# Sequence changes in a minibinder against catechol-2,3-dioxygenase

Target, catechol-2,3-dioxygenase: MPYSAPAATRIGHVHLKVSDLDRAIAFYSGALGFSLTQRYGQQAAFLGAGGYHHHIGLNTWDSAGGTPPPARHTGLYHSAFLYPDRAALAAVVKRVVDAGIAIDGAADHGVSEAVYLRDPDQNGVELYRDRPEADWPRDADGQIAMFNRPLDVPALLTLA

Starting binder: RFVTYKIRYRVRAENAPEIARWLYRNALGYGSGRVRVESFRLEPAPDDPDYYYLYVTYTFRERR

Here is the predicted structure of the unmutated complex.
């Protein structure tokens, strides 16, 4: 039998290079609401939600005072943070809007709703929620048929 | 009661004209449930020539 990852396998955390540790903490903790769980001087920080040891690691080990990579280079496209329901998504998006942070995109994929933005170092960030599976769009053959439609961000904010 | 949201979007410059046309049509206040586009402004992003910043002011009536 070919090896398959266990069904419960998930991405546990993302670790990002940032140019300014305090600025990055202000974004991920101050704006997005992850709690600082541990800090190592001015060079690294760990943040989590719900008492988890960390969902996000930040470091300046070789990036202090640096700049984002150019647009035509390979790298991380975005880190995606999955929220438990639409109301939770609305709440974090309201924090983004109230902080004046630009939204790069907002999409309804049918199976999910997603809002895209960038952190202060231009790392891509996706905030999303899944719809209940019973609501997933399917084609005539019963196969999942995701789509890409604009998400109505103002309508989402009415839930917050 | 009326609530106002001001949202800043970062949009690709190639998409900006079509987005502006769509917002103009919707700023006439048709068919958007409780939410209406009150005004919008589009300007080149000073930090990246491939992007524009789009500022949209929305209003809606809270139900309660």
């Amino acid at each position: 039998m070919p090896y398959s990852a266990p069904a419960a396998t998930r991405i546990g955390h993302v670790h990002l290079k940032v140019s300014d540790l305090d600025r990055a903490i202000a974004f991920y903790s101050g704006a997005l609401g992850f709690s600082l769980t541990q800090r190592y001087g001015q060079q690294a920080a760990f943040l989590g939600a719900g008492g988890y040891h960390h969902h996000i690691g930040l470091n300046t080990w070789d990036s202090a005072g640096g700049t984002p990579p150019p647009a035509r280079h390979t790298g991380l496209y975005h880190s995606a943070f999955l929220y438990p329901d639409r109301a939770a998504l609305a709440a974090v998006v309201k924090r983004v809007v109230d902080a004046g942070i630009a939204i790069d995109g907002a999409a309804d994929h049918g199976v999910s709703e997603a809002v895209y933005l960038r952190d202060p170092d231009q790392n891509g960030v996706e905030l999303y929620r899944d719809r209940p599976e019973a609501d997933w769009p399917r084609d005539a053959d019963g196969q999942i048929a995701m789509f890409n439609r604009p998400l109505d961000v103002p309508a989402l904010l009415t839930l917050a | 009661r009326f609530v106002t949201y001001k949202i800043r979007y970062r949009v690709r410059a190639e998409n900006a004209p079509e987005i502006a046309r769509w917002l103009y049509r919707n700023a006439l206040g048709y068919g958007s449930g409780r939410v209406r586009v009150e005004s919008f402004r589009l300007e080149p992003a000073p930090d990246d020539p491939d992007y524009y910043y789009l500022y949209v002011t929305y209003t809606f009536r809270e139900r309660r």

Every structure and binding outcome described here is computed rather than measured.

## Trial 1

Lys6→Leu + Tyr9→Phe + Arg10→His + Phe60→Leu weakens predicted binding relative to the starting binder, which is the initial reference. In that binder's first strand, Lys6 grazes target Val97, Tyr9 rests on target Ile103, and Arg10 forms a salt bridge with target Asp104. Phe60, in the third strand, meets target Thr158. The variant cannot be placed reliably, and no single change can be blamed.

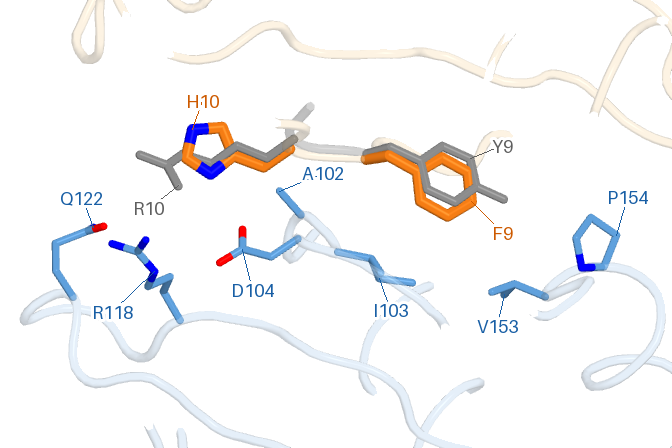
Arg10→His and Tyr9→Phe near target Ile103, Asp104 and Arg118, with old side chains gray, new ones orange and target residues blue. In every panel, a dashed line is a polar contact in that particular model; a bond that most other predictions lack is treated as absent in the text.

## Trial 2

Tyr53→Asn leaves the modelled interface about as good as before, and the reference stays. This third-strand tyrosine lies against target Ala102, whereas the shorter asparagine makes no lasting contact. The ring's contribution therefore appears small.

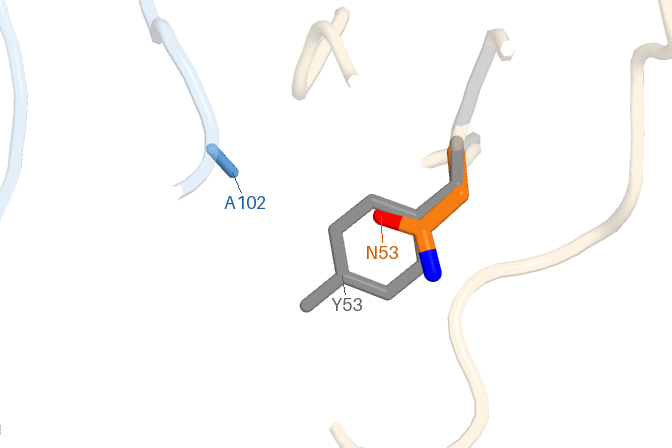
Tyr53→Asn beside target Ala102.

## Trial 3

With Tyr24→Glu + Val35→Pro + Leu42→Ala + Phe60→Val, predicted binding is roughly unchanged, and the reference is retained. Binder Val35, in a loop, originally touches target Pro154, and Phe60 touches target Thr158; Tyr24 and Leu42 have no steady partner. The variant's position is uncertain, so this is weak evidence that the changes are tolerated.

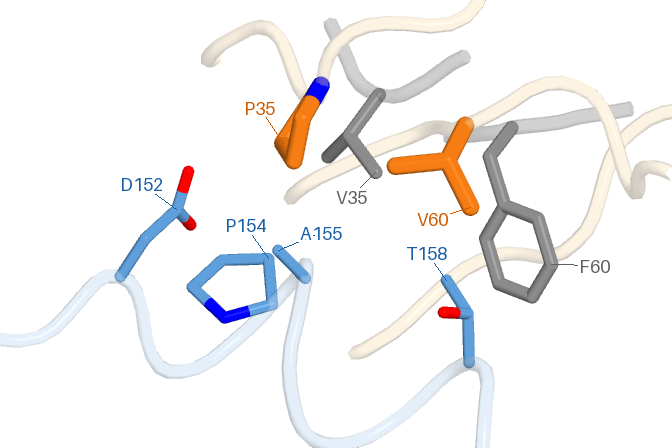
Val35→Pro and Phe60→Val near target Pro154 and Thr158.

## Trial 4

Arg8→Glu is predicted to destabilize the complex and is discarded. Binder Arg8 lies over target Ala102, hydrogen-bonds to the backbone of target Gly100, and pairs its own backbone with target Ile103. Glutamate yields no dependable binding geometry. Its negative charge may suit this exposed target backbone poorly.

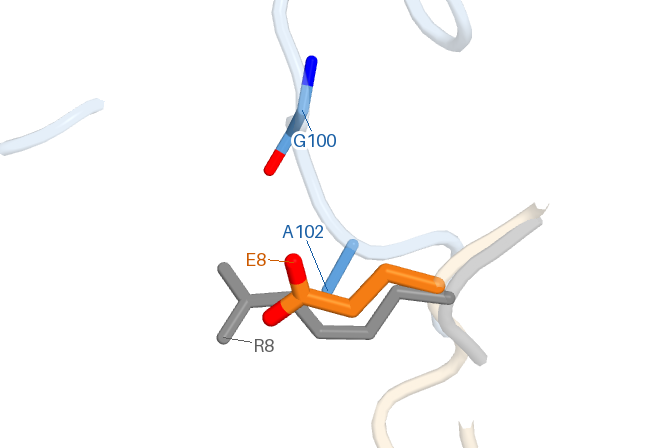
Arg8→Glu beside target Gly100 and Ala102.

## Trial 5

The modelled interface deteriorates with Tyr9→Glu + Val35→Trp, so the reference stands. The original residues cover target Ile103 and Pro154, respectively, and the variant has no well-defined placement. A charge against isoleucine could be costly, as could a bulky ring against proline, but the effects are not separated.

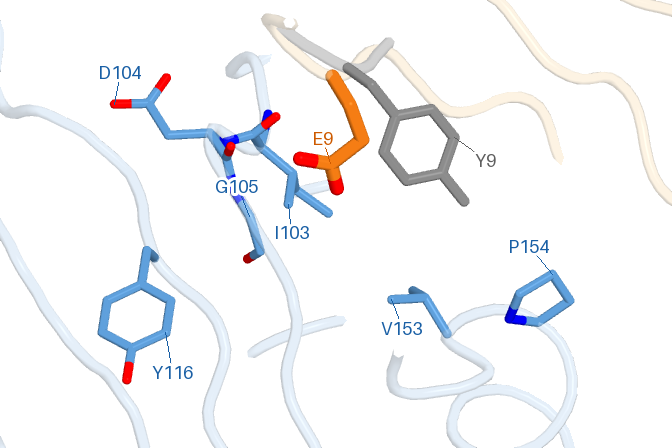
Tyr9→Glu near target Ile103 and Val153, with the variant laid onto the earlier design's pose.

## Trial 6

Arg8→Lys makes predicted binding much stronger, and this variant becomes the reference. Lysine keeps the packing on target Ala102 and the backbone pairing with target Ile103, while the hydrogen bond to target Gly100 disappears. These contacts do not explain the large gain. Given the glutamate result, a positive side chain slimmer than arginine may fit this strand edge best.

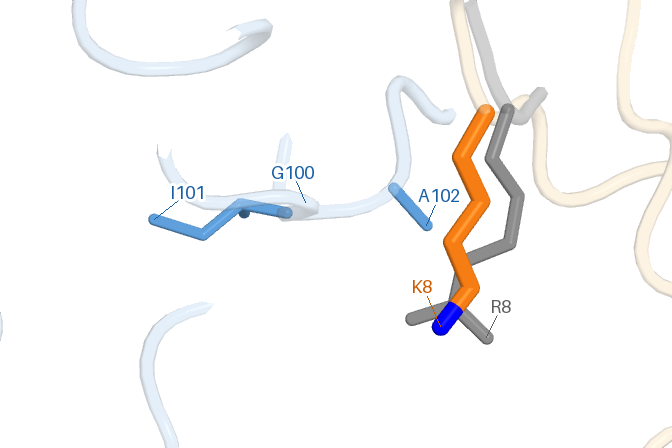
Arg8→Lys beside target Gly100, Ile101 and Ala102.

## Trial 7

Tyr58→Ala + Arg61→Pro has little effect on expected affinity and is not carried forward. Both positions are in the third strand. Alanine still touches target Pro154, suggesting that the ring is dispensable, and neither residue at position 61 engages the target. Binder Tyr5 and Tyr9 gain contacts with target Lys94 and Val153, respectively, without a net benefit.

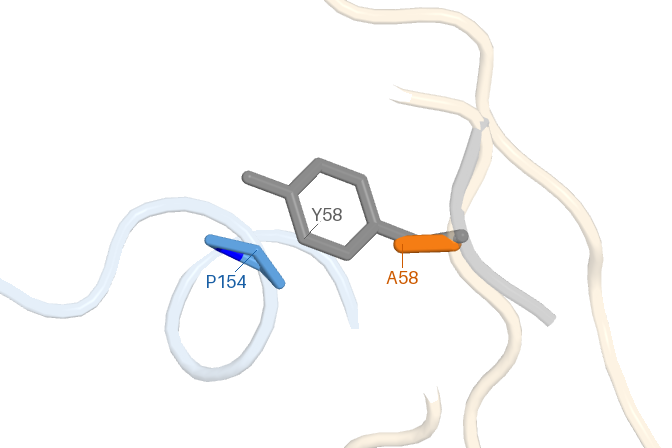
Tyr58→Ala beside target Pro154.

## Trial 8

Lys8→Arg + Ala16→Ile + Tyr58→Phe + Arg61→Glu is expected to reduce affinity sharply, and the reference is kept. Binder Lys8 and Tyr58 previously meet target Ala102 and Pro154, while the other changed positions make no steady contact. No reliable arrangement emerges for the variant. Undoing trial 6 is a plausible cause, although the other changes may contribute.

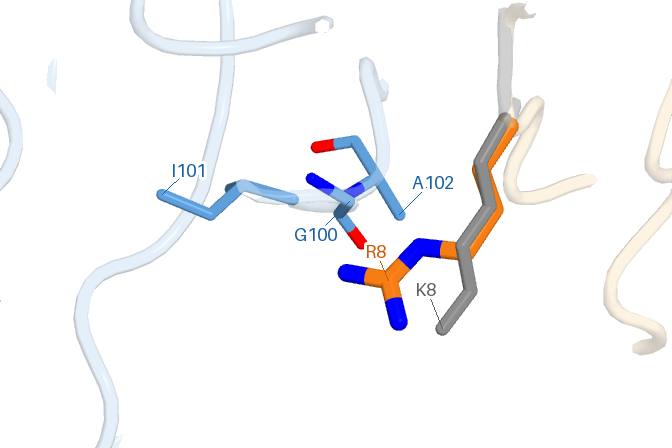
Lys8→Arg near target Gly100 and Ala102, with the variant laid onto the earlier design's pose.

## Trial 9

With Asn26→Gln + Phe60→Val + Arg61→Pro + Arg63→Lys, the modelled interface improves, and the whole set enters the reference. Binder Phe60 no longer holds a steady contact in the Lys8 design, whereas Val60 packs against target Thr158. The other new residues have no consistent partner in this model.

Elsewhere, binder Tyr5 reaches target Pro154, Ile7 reaches target Val153, and Val35 reaches target Ala155. Compact, strand-favoring valine may help the sheet settle against this target helix, but its effect is not isolated.

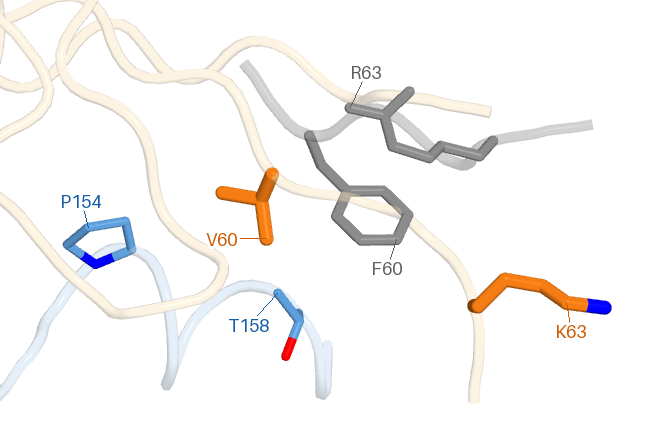
Phe60→Val and Arg63→Lys with target Pro154 and Thr158.

## Trial 10

Tyr52→Arg + Tyr58→Ala is predicted to stabilize the complex and gives a new reference. Ala58 maintains the contact with target Pro154, while position 52, also in the third strand, stays out of contact. Binder Tyr5 shifts from target Pro154 to Lys94 and Val97, and Trp22 in the binder helix gains target Pro150. Binder Val35 leaves target Ala155, and Arg10 loses its salt bridge to target Asp104.

Removing the ring at position 58 may let the binder reseat. However, Ala58 brings no gain in trial 7, so Arg52 or the changed background may matter.

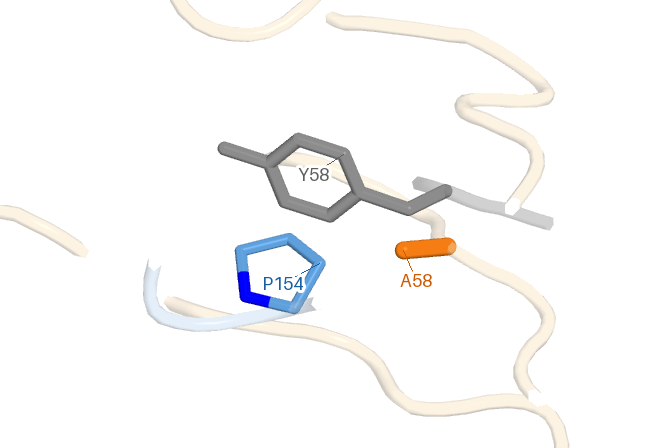
Tyr58→Ala against target Pro154.

## Trial 11

Predicted binding is weaker with Ser32→Pro + Tyr51→His, which is dropped. Neither the loop position 32 nor the strand position 51 holds the target before or after. However, binder Trp22, Leu23 and Gln26 lose their respective contacts with target Leu151, Pro154 and Asp152, while the Arg10 salt bridge returns. An indirect shift of the binder helix may account for the loss.

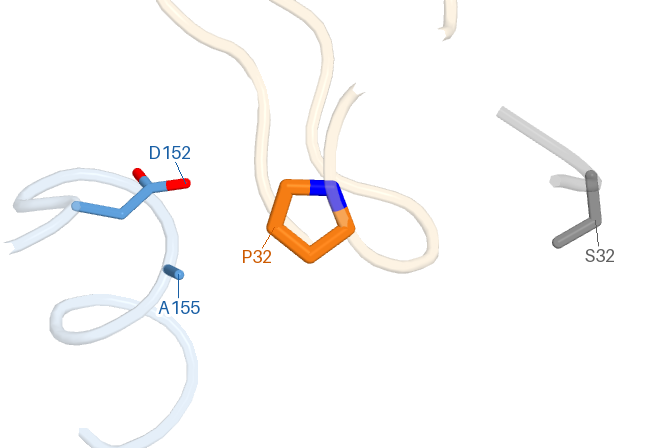
Ser32→Pro near target Asp152 and Ala155, with the old binder laid onto the new pose.

## Trial 12

Tyr5→Val + Ile7→Trp + Arg10→His + Lys63→Gln causes the modelled interface to deteriorate severely, and the reference remains. Binder Tyr5 and Ile7 ordinarily cover a largely nonpolar patch around target Val97 and Leu157. Arg10 pairs with the backbone of target Ile103, and Lys63 rests on target Leu159 and Ala160. The variant lacks a credible docked position. Shrinking residue 5 while enlarging residue 7 could spoil the fit, though neither change is tested alone.

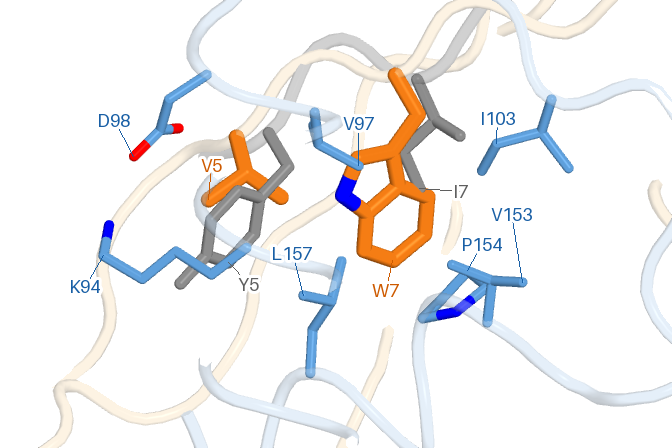
Ile7→Trp and Tyr5→Val near target Val97, Val153 and Leu157, with the variant laid onto the earlier design's pose.

## Trial 13

Val35→Pro + Ala45→Val leaves expected affinity essentially level and is not adopted. Proline preserves the loop's contact with target Pro154 and adds target Thr158, while binder Val60 gains target Leu157. Position 45 stays out of contact. Either compact nonpolar residue seems acceptable at position 35.

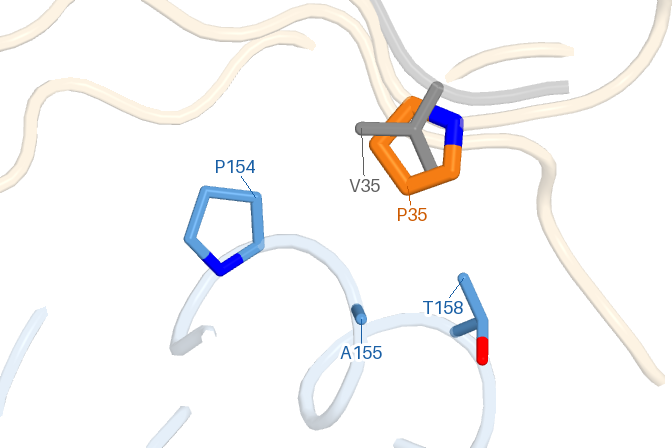
Val35→Pro beside target Pro154, Ala155 and Thr158.

## Trial 14

Ala13→Lys makes no appreciable difference to predicted binding, so the reference is unchanged. Neither side chain at this helix position engages the target, consistent with a site that tolerates added charge.

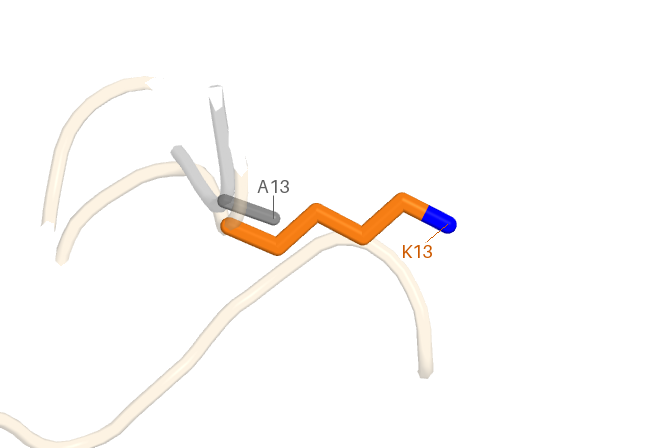
Ala13→Lys, with no target residue close enough to be drawn.

## Trial 15

Lys8→Arg + Arg10→Leu + Leu23→His + Lys63→Glu is expected to reduce affinity and is set aside. Binder Arg8 regains its hydrogen bond to target Gly100, and Tyr5 forms one with target Lys94. Leu10 keeps the backbone pairing, touches target Asp104 and removes a positive charge near target Arg118. His23 still meets target Pro154, but Glu63 leaves target Leu159 and Ala160 and only brushes Thr158. The return of arginine at position 8, or the lost packing at 63, may outweigh any gains.

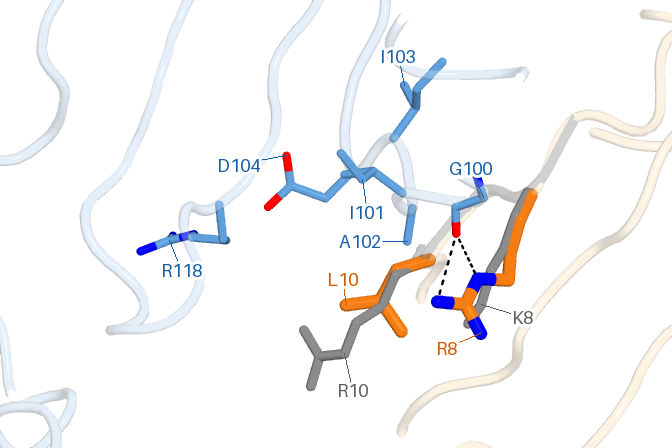
Lys8→Arg and Arg10→Leu near target Gly100, Ala102, Asp104 and Arg118.

## Trial 16

Tyr5→Arg is predicted to destabilize the complex greatly, and tyrosine is retained. Its ring packs against target Lys94, Val97 and Leu157. Arginine gives up the latter two and puts a positive charge beside Lys94, although it forms a salt bridge with target Asp98. Binder Val60 also loses target Thr158. The salt bridge apparently cannot offset the lost nonpolar packing and likely repulsion.

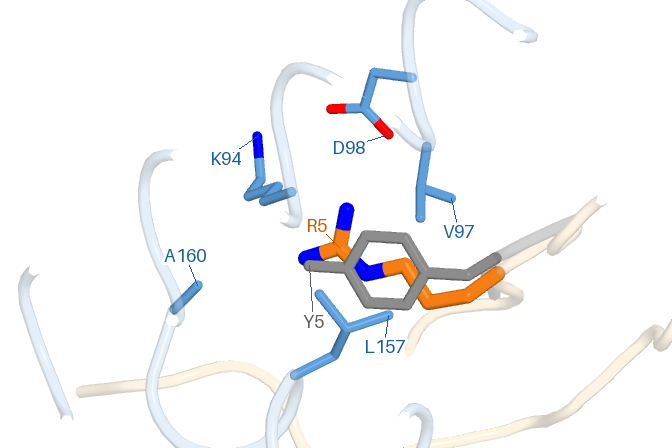
Tyr5→Arg among target Lys94, Val97, Asp98 and Leu157.

## Trial 17

The modelled interface deteriorates with Gln26→Glu + Glu38→Leu + Ala45→Val + Lys63→Pro, leaving the reference in place. Neutral binder Gln26 lies against target Asp152, where glutamate brings like charges together. Pro63 keeps target Ala160 but not Leu159, and positions 38 and 45 make no steady contact. Binder Leu23 loses target Pro154 as the Arg10 salt bridge reappears. Repulsion and reduced packing are both plausible causes.

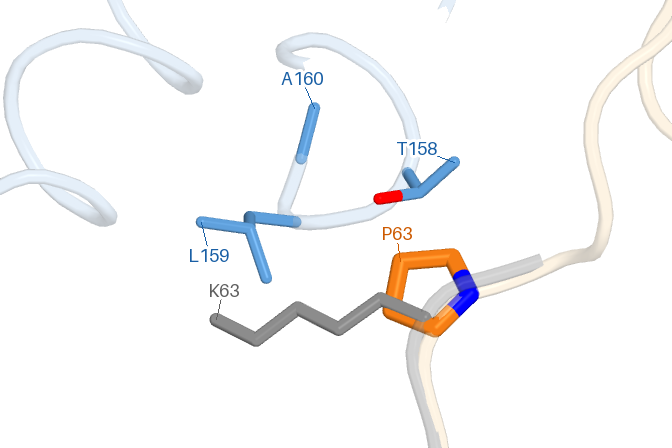
Lys63→Pro near target Thr158, Leu159 and Ala160.

## Trial 18

Tyr53→Val + Lys63→Phe weakens predicted binding and is not kept. Valine removes a marginal contact with target Ala102. Phe63 only skims target Ala160, where lysine packs on both Leu159 and Ala160, and binder Val60 loses target Pro154. New hydrogen bonds from binder Tyr5, Lys8 and Tyr30 do not compensate. Since position 53 tolerates a change in trial 2, position 63 is the likelier cause.

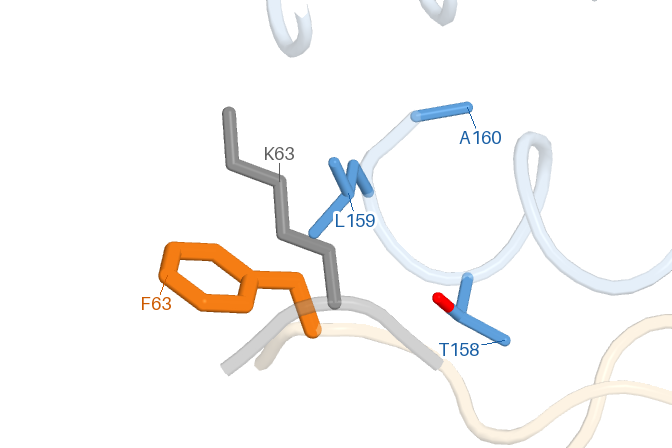
Lys63→Phe near target Leu159 and Ala160.

## Trial 19

Phe2→Arg is expected to lower affinity, and the reference holds. Neither residue at this first-strand position has a steady target partner. Nevertheless, binder Trp22 loses target Pro150, Leu151 and Asp152, while Val35 gains target Ala155 and the Arg10 salt bridge returns. The effect seems indirect, and the contacts do not reveal how it reaches the helix.

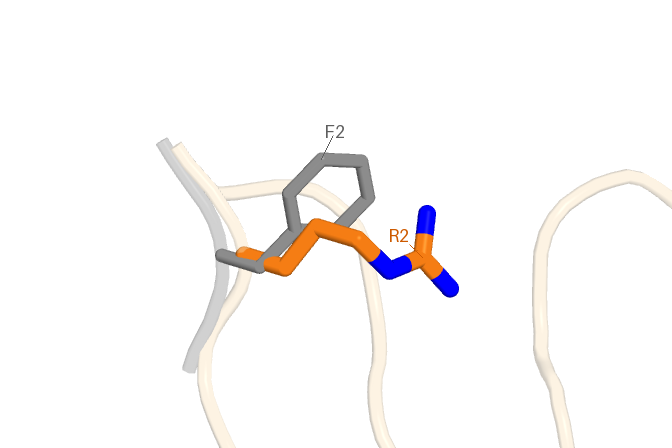
Phe2→Arg, with no target residue close enough to be drawn.

## Final design and target preferences

The best design comes from trial 10: RFVTYKIKYRVRAENAPEIARWLYRQALGYGSGRVRVESFRLEPAPDDPDYRYLYVTATVPEKR

It carries Arg8→Lys + Asn26→Gln + Tyr52→Arg + Tyr58→Ala + Phe60→Val + Arg61→Pro + Arg63→Lys. Its interface is modelled with confidence, and predicted binding is much stronger than at the start.

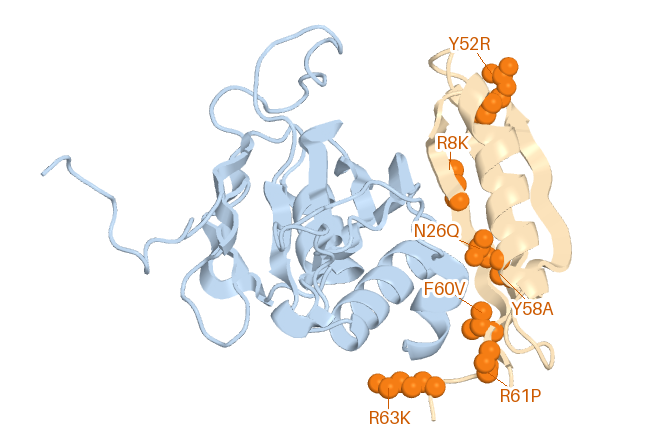
The final complex, with the target pale blue, the binder pale orange and side chains that differ from the start as orange spheres.

The predictions favor a binder strand that pairs with target Ile103 through the backbones of residues 8 and 10, with lysine at position 8 rather than arginine or glutamate. Beside it, binder Tyr5, Ile7 and Tyr9 supply aromatic and aliphatic cover for target Val97, Ile103, Val153 and Leu157.

Around target Pro154, the favored binder has compact nonpolar residues at positions 35, 58 and 60. Its helix presents Trp22 and Leu23 to target residues 150–154, with neutral Gln26 beside Asp152, and Lys63 reaches target Leu159 and Ala160. The preferences at 26, 58, 60 and 63 rest on combined changes and are less certain.

The models argue against arginine at binder position 5 and, more tentatively, an acid at 26 or changes that loosen the helix contacts, even from a distance. Extra hydrogen bonds and salt bridges, including the one to target Asp104, do not make up for lost packing in these predictions.